Student: The target is the bacterial protein ApaG: MKALFSHALTTGPVTVRVSVSYLPEQSEPQRGRWFWAYHVRIENEGDQPVQLLTRRWIITDARGARHSVEGEGVVGEQPVIQPGASYDYVSGCPLATTSGAMQGSYRMVGADGVTFDVAIPHFALIAPAVET

The starting design is a 68-residue minibinder: QEFYFSLEIIVKVLLSFEKYFEASLDTGDVEEFKKILANFGISLSDEDAEEAFKTFKRFYRQFKRGRF

Folding the sequences together gives this model.
Amino acid sequence: MKALFSHALTTGPVTVRVSVSYLPEQSEPQRGRWFWAYHVRIENEGDQPVQLLTRRWIITDARGARHSVEGEGVVGEQPVIQPGASYDYVSGCPLATTSGAMQGSYRMVGADGVTFDVAIPHFALIAPAVET
Amino acid sequence: QEFYFSLEIIVKVLLSFEKYFEASLDTGDVEEFKKILANFGISLSDEDAEEAFKTFKRFYRQFKRGRF
Repeated sequence: MKALFSHALTTGPVTVRVSVSYLPEQSEPQRGRWFWAYHVRIENEGDQPVQLLTRRWIITDARGARHSVEGEGVVGEQPVIQPGASYDYVSGCPLATTSGAMQGSYRMVGADGVTFDVAIPHFALIAPAVET
Repeated sequence: QEFYFSLEIIVKVLLSFEKYFEASLDTGDVEEFKKILANFGISLSDEDAEEAFKTFKRFYRQFKRGRF
């Protein structure tokens, strides 16, 4: 599927692409809740399959507070990405501030059983200004 | 000439499946998916529509499972 991305970062044979969008209908600014969706595409340009095992996110808000999120897989899956293929998912992030940022990494495993980390590009979470 | 999905459109399409389909996306067909795309002014070749449909089915399962 052809899609638009604003961020990309390559680690070895793996490229991670990200787009991000503020979701006003899922946000409640009067209650201090702002929500973003992000779309991740993980591309394998190598000659061996790779499998995503775990994710680690570092989430920063406008006050400089940092939170880590770690877990197995993404969106309930540990995809195997074949050579020349990609894997896409959509997820979301709430903040208690109008802006912040996300960055992180995936732990992957190759066909040889060796694990390696793949960087996720840093991207900003920015809500449009709300007048009055 | 070629259509590229923005994340805003992806989210709107996913939410439209919840609104317009009585059956889940897992049981719908590509022709119903094309009708939803047409509501957003999107027309794809049959090949591109099949590829996009497979991707949106996976997004919908992810959406139902975890809500992001």

Where do they meet?

Tutor: The binder's first and third helices lie against the target's strands, around Ser19 to Ser21, His39 and Asp88 to Val90, while several binder side chains surround the target's Met1. All structures and outcomes here come from computation rather than measurement.

Student: The binder's Phe59, in the third helix, rests on target His39, Asp88, Tyr89 and Val90. True or false: F59Y weakens binding.

Tutor: True, it is predicted to bind less well. Tyrosine hydrogen-bonds to target His39 and Asp88 but leaves Tyr89. Accommodating its hydroxyl may shift the ring unfavorably.

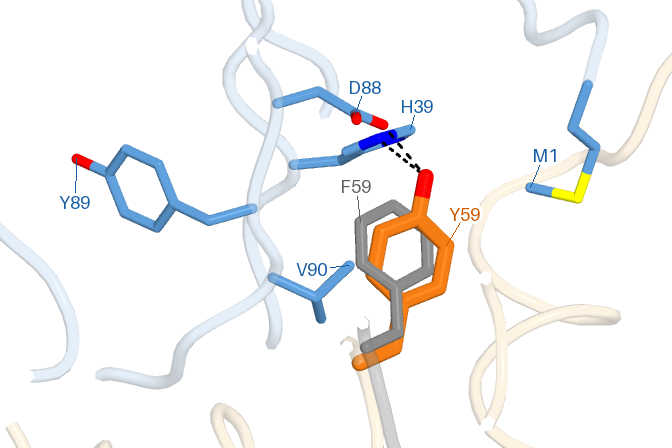
F59Y beside target Met1, His39 and Asp88 to Val90, with the old side chain gray, the new orange and target residues blue. Only one of the repeated predictions is pictured each time, with dashes for its possible hydrogen bonds; a bond that most other predictions lack is treated as absent in the text.

Student: The binder's loop residue Phe5 touches target Met1 and Ala3, with backbone hydrogen bonds to Lys2 and Leu4. Any benefit from F5L?

Tutor: None, it is a large predicted liability. Leucine keeps target Met1 and Lys2 but loses Ala3 and the Leu4 bond. The ring may help align the backbones.

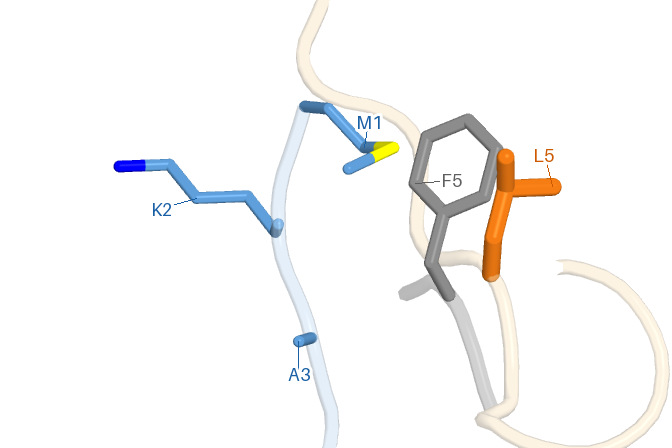
F5L beside target Met1, Lys2 and Ala3.

Student: In that loop, Glu2 forms a salt bridge with target Lys2. How would you describe the impact of E2Q?

Tutor: Negligible, the predictions suggest. Glutamine hydrogen-bonds to the same lysine, which may compensate for the lost charge.

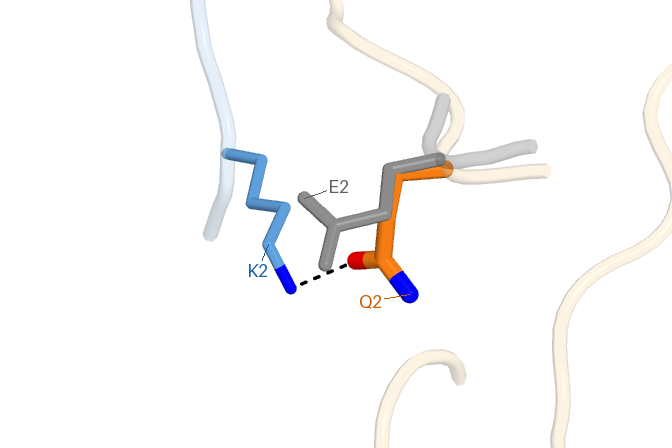
E2Q beside target Lys2.

Student: Arg67, in the binder's tail, has no steady target contact. Is R67P harmful or helpful?

Tutor: Helpful in the model, and this variant becomes the running best. Proline meets target Pro94, binder Phe63 gains target Leu23 and Phe35, and binder Gln62 bonds to the target's Val90 backbone. Proline restricts backbone motion, so it probably settles the tail into a better position.

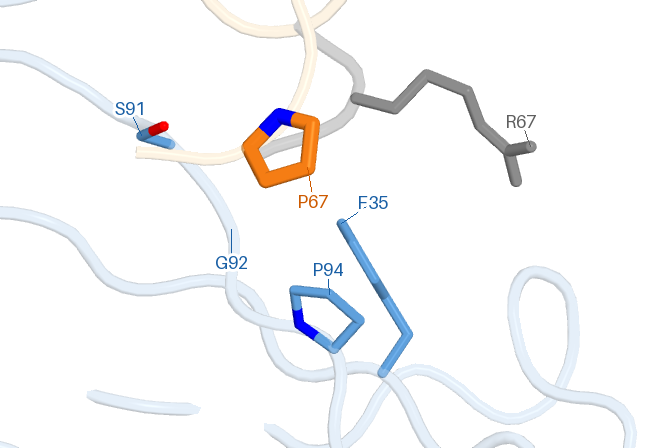
R67P, with the old binder overlaid on the new pose, near target Phe35, Ser91, Gly92 and Pro94.

Student: With Pro67 carried forward, binder Glu2 still pairs with target Lys2. Does E2D strengthen the hold?

Tutor: No, predicted binding stays roughly where it was. Aspartate keeps the salt bridge, so a shorter reach seems sufficient.

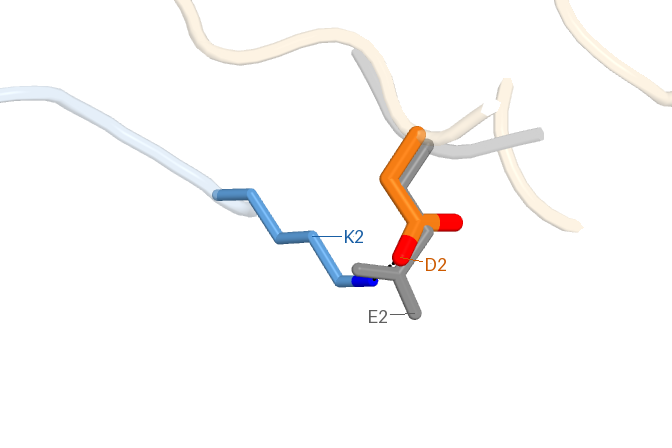
E2D beside target Lys2.

Student: Leu15, in the binder's first helix, just grazes target Glu25 and Gln26. True or false: L15F binds less well than the running best.

Tutor: False, it is expected to bind about as well. The ring rests against target Gln26, a polar partner that probably offers little hydrophobic reward.

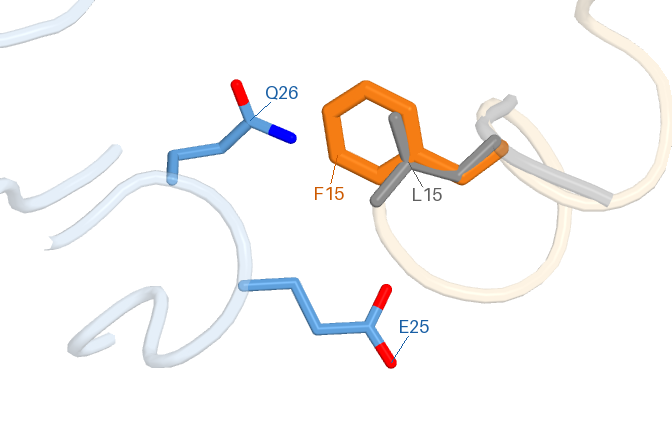
L15F near target Glu25 and Gln26.

Student: Back to binder Phe59, lying on target His39 and Asp88 to Val90. Any benefit from F59M?

Tutor: None, it is a computed liability. Methionine touches target Met1, His39 and Val90 but gives up Asp88 and Tyr89. A flexible chain probably covers this surface less well than a flat ring.

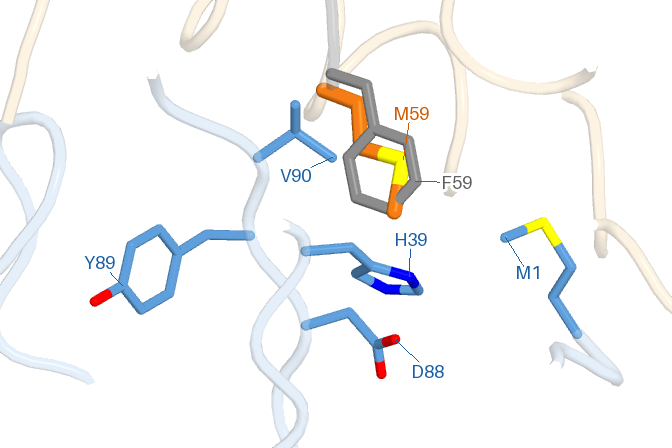
F59M among target Met1, His39 and Asp88 to Val90.

Student: Next door, binder Arg58 hydrogen-bonds to the backbone of target Asp88. What is the impact of R58K?

Tutor: Negligible, by prediction. Lysine makes the same bond, so either long, positive donor appears to serve.

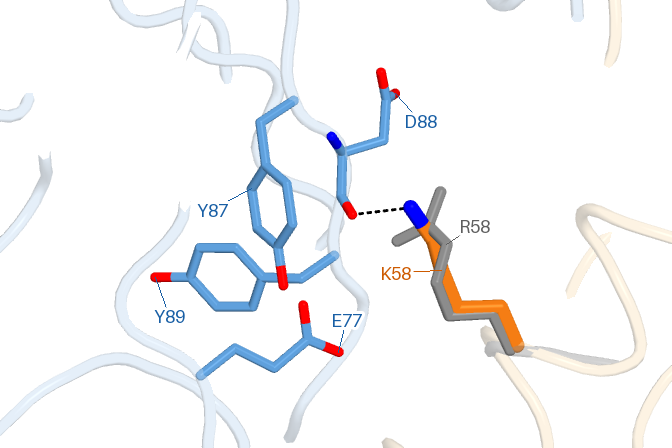
R58K near target Glu77, Tyr87, Asp88 and Tyr89.

Student: Glu8, in the binder's first helix, only brushes target Ser21. Is E8D harmful or helpful?

Tutor: Neither, it is modelled as roughly neutral. Aspartate gains a hydrogen bond to that serine, perhaps merely replacing one to water.

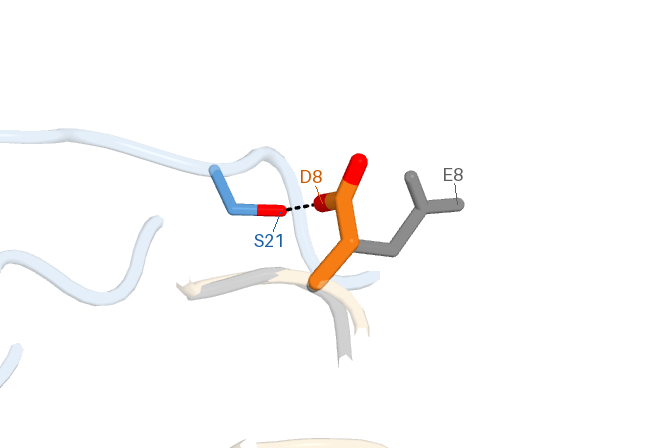
E8D beside target Ser21.

Student: The binder's terminal Phe68 now nestles among target Trp57, Ile59, Val69, Cys93, Pro94 and Met102, its backbone bonded to Arg55, Ser91 and Gly92. Does F68Y strengthen binding?

Tutor: No, computed binding hardly changes. Tyrosine keeps all those partners except Trp57, so the pocket seems to tolerate a hydroxyl.

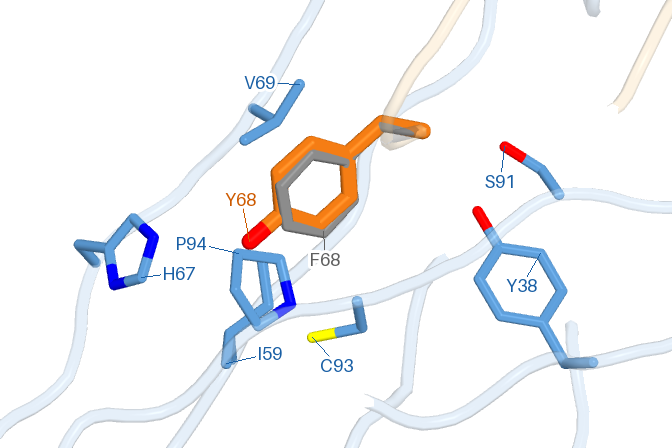
F68Y among target Tyr38, Ile59, His67, Val69, Ser91, Cys93 and Pro94.

Student: Binder Phe5 still touches target Met1 and bonds to the backbone at Lys2 and Leu4. True or false: F5V weakens binding.

Tutor: True, according to the prediction. The Leu4 bond goes, and binder Ile10 and Thr55 lose touch with target Met1. Valine may be too small to hold that cluster together.

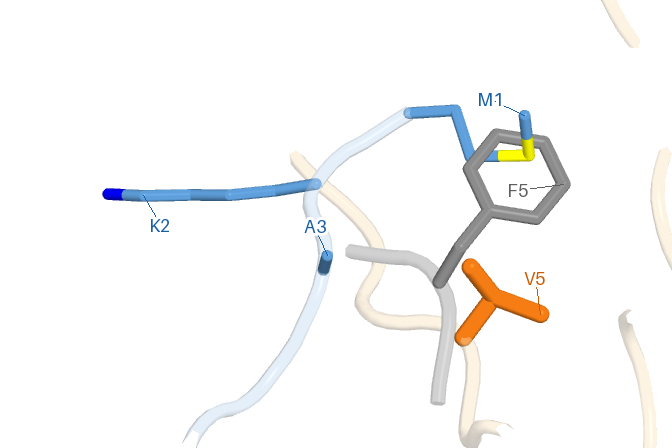
F5V beside target Met1, Lys2 and Ala3.

Student: Ile10, in the binder's first helix, also leans on target Met1. Any benefit from I10V?

Tutor: None, predicted binding is far worse. Valine makes no lasting target contact, and binder Phe5 loses its bond to target Leu4. Removing a single carbon apparently loosens the packing around the methionine.

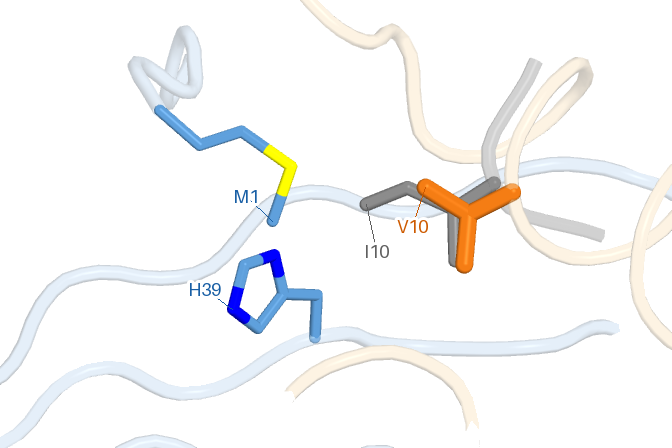
I10V near target Met1 and His39.

Student: How would you describe the impact of F59L, replacing the binder's ring against target His39 and Asp88 to Val90?

Tutor: Strongly negative in the model. Leucine retains only target Tyr89 and Val90. Alongside the tyrosine and methionine variants, this suggests the site prefers a broad ring without a polar tip.

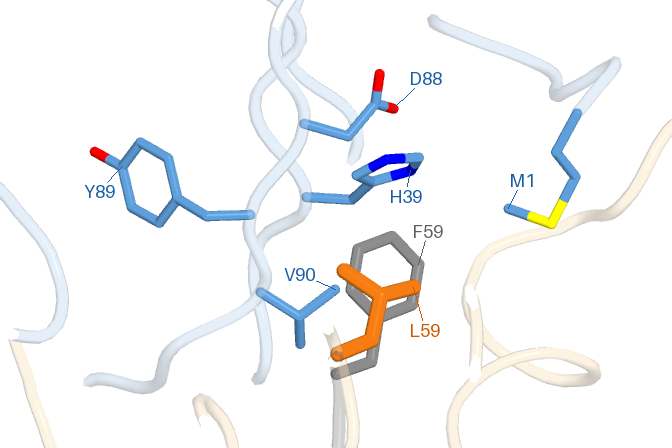
F59L among target Met1, His39 and Asp88 to Val90.

Student: Glu51, in the binder's third helix, hydrogen-bonds to the backbone of target Met1. Is E51Y harmful or helpful?

Tutor: Harmful, as computed. Tyrosine finds no stable partner, and binder Glu2 and Tyr4 both lose target Lys2. The glutamate probably helps pin the target's amino terminus in place.

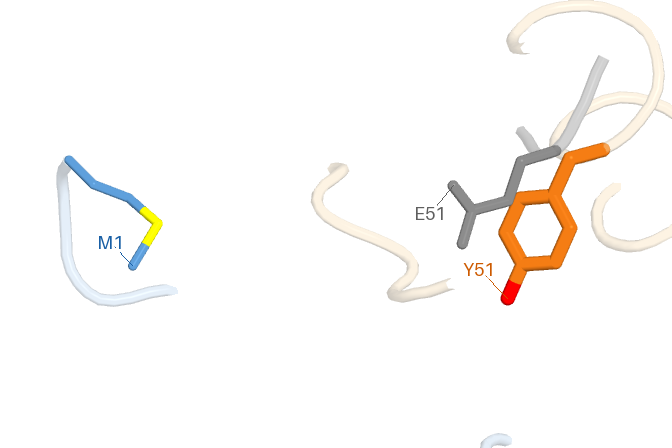
E51Y near target Met1.

Student: Leu7, in the binder's first helix, sits on target Ser19 to Ser21 and Ala37 to His39. Does L7I strengthen the hold?

Tutor: Yes, it strengthens predicted binding, and joins R67P in the running best. Isoleucine keeps those contacts except Tyr38, while binder Glu8 settles against target Ser21 and binder Ile10 reaches target His39. Branching nearer the backbone may seat the helix more snugly.

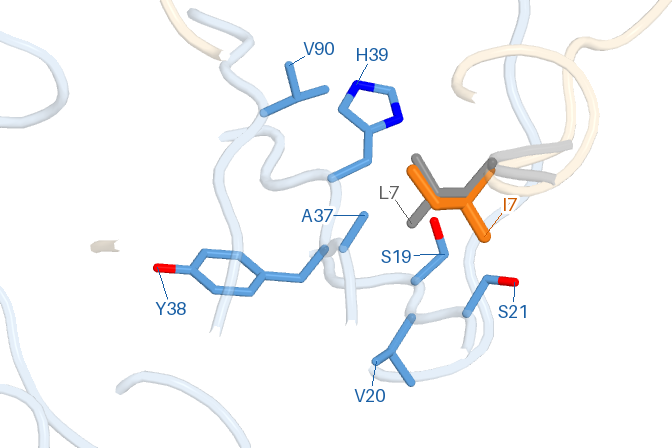
L7I against target Ser19 to Ser21, Ala37 to His39 and Val90.

Student: Further along that helix, binder Ser16 has no regular target contact. True or false: S16E binds less well than the running best.

Tutor: False, it is predicted to bind about equally. Glutamate does not engage the target either, which probably explains the indifference.

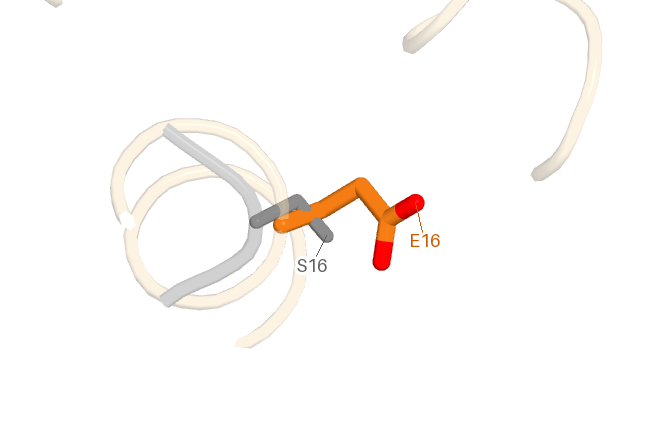
S16E, with no target residue near enough to draw.

Student: Binder Phe68 fills the pocket lined by target Trp57, Ile59, Val69, Cys93, Pro94 and Met102. Any benefit from F68V?

Tutor: None, this mutation is a predicted liability. Of that lining, valine reaches only Val69 and Cys93, and the bond to target Ser91 disappears. Since tyrosine is tolerated, the pocket likely needs the bulk of a ring.

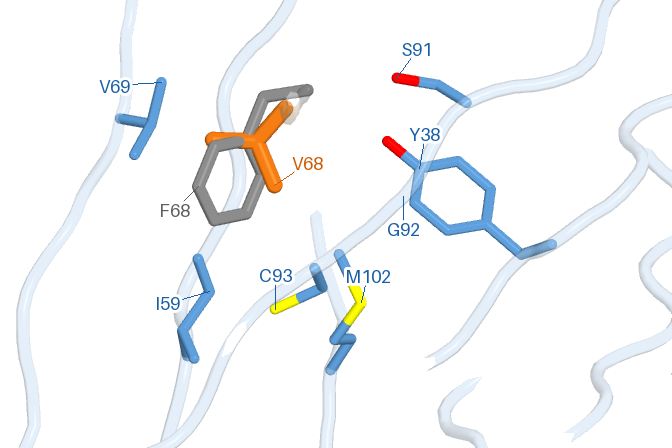
F68V among target Tyr38, Ile59, Val69, Ser91 to Cys93 and Met102.

Student: Arg65, ending the binder's third helix, lies against target Val75 and hydrogen-bonds to its backbone. What is the impact of R65F?

Tutor: Negative, the model suggests. Phenylalanine touches target Val75 and Gly76, but its side chain cannot donate that bond, and the added packing apparently does not compensate.

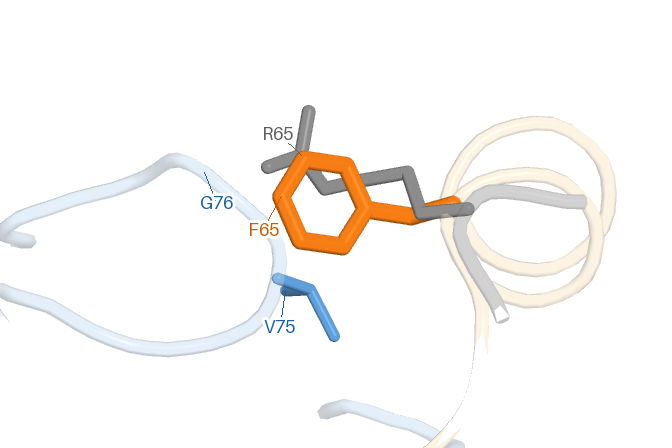
R65F beside target Val75 and Gly76.

Student: Consider binder Phe5 again, with its hold on target Met1 and backbone bonds to Lys2 and Leu4. Is F5Q harmful or helpful?

Tutor: Very harmful, by prediction. Glutamine touches target Leu4 and hydrogen-bonds to Arg41, but the Met1 contact and backbone pairing vanish. Like leucine and valine, it seems unable to organize this loop as the ring does.

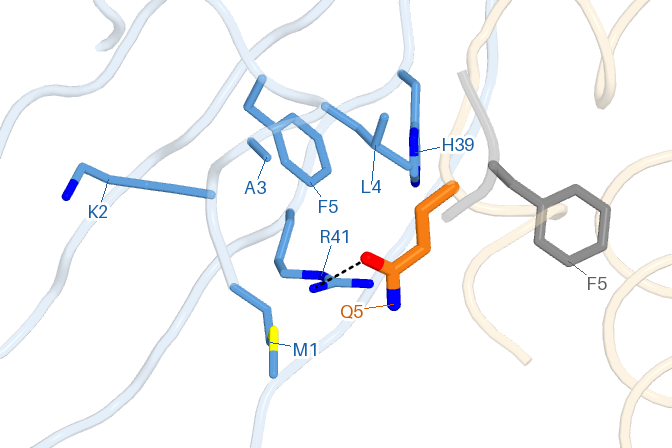
Binder mutation F5Q near the target's Met1 to Phe5, His39 and Arg41.

Student: Which design is best overall?

Tutor: The R67P/L7I variant, which has a confidently modelled interface and is predicted to bind far better than the start: QEFYFSIEIIVKVLLSFEKYFEASLDTGDVEEFKKILANFGISLSDEDAEEAFKTFKRFYRQFKRGPF

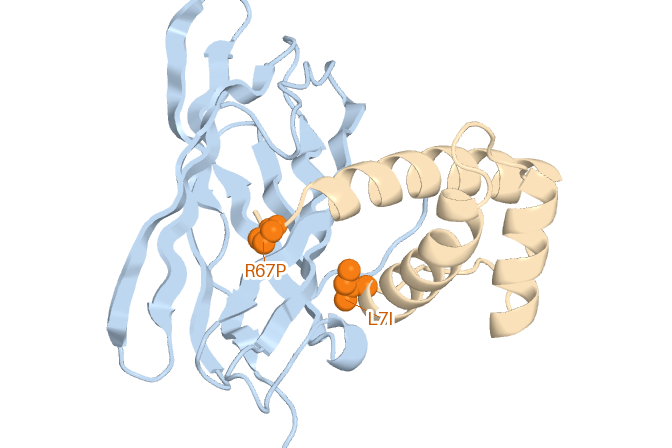
The final complex, with the target pale blue, the binder pale orange and the changed side chains, Ile7 and Pro67, as orange spheres.

Student: So what does this target want from a binder?

Tutor: The predictions favor closely fitted hydrophobic side chains, supported by hydrogen bonds to the target's backbone. Around target Met1, that means the binder's Phe5 ring, the full length of Ile10, and Glu51 as a hydrogen-bond acceptor. Across the strands, they favor isoleucine at binder position 7 and phenylalanine at 59. Toward the binder's tail, they favor a donor such as Arg65, proline at 67, and either phenylalanine or tyrosine at 68 to fill the pocket.

They argue against shrinking these hydrophobic anchors, adding a hydroxyl at 59, or trading the hydrogen bonds at 51 and 65 for aromatic bulk. Binder positions 2, 8, 15, 16 and 58 tolerate the mutations tried without a clear predicted gain, even where a new contact appears.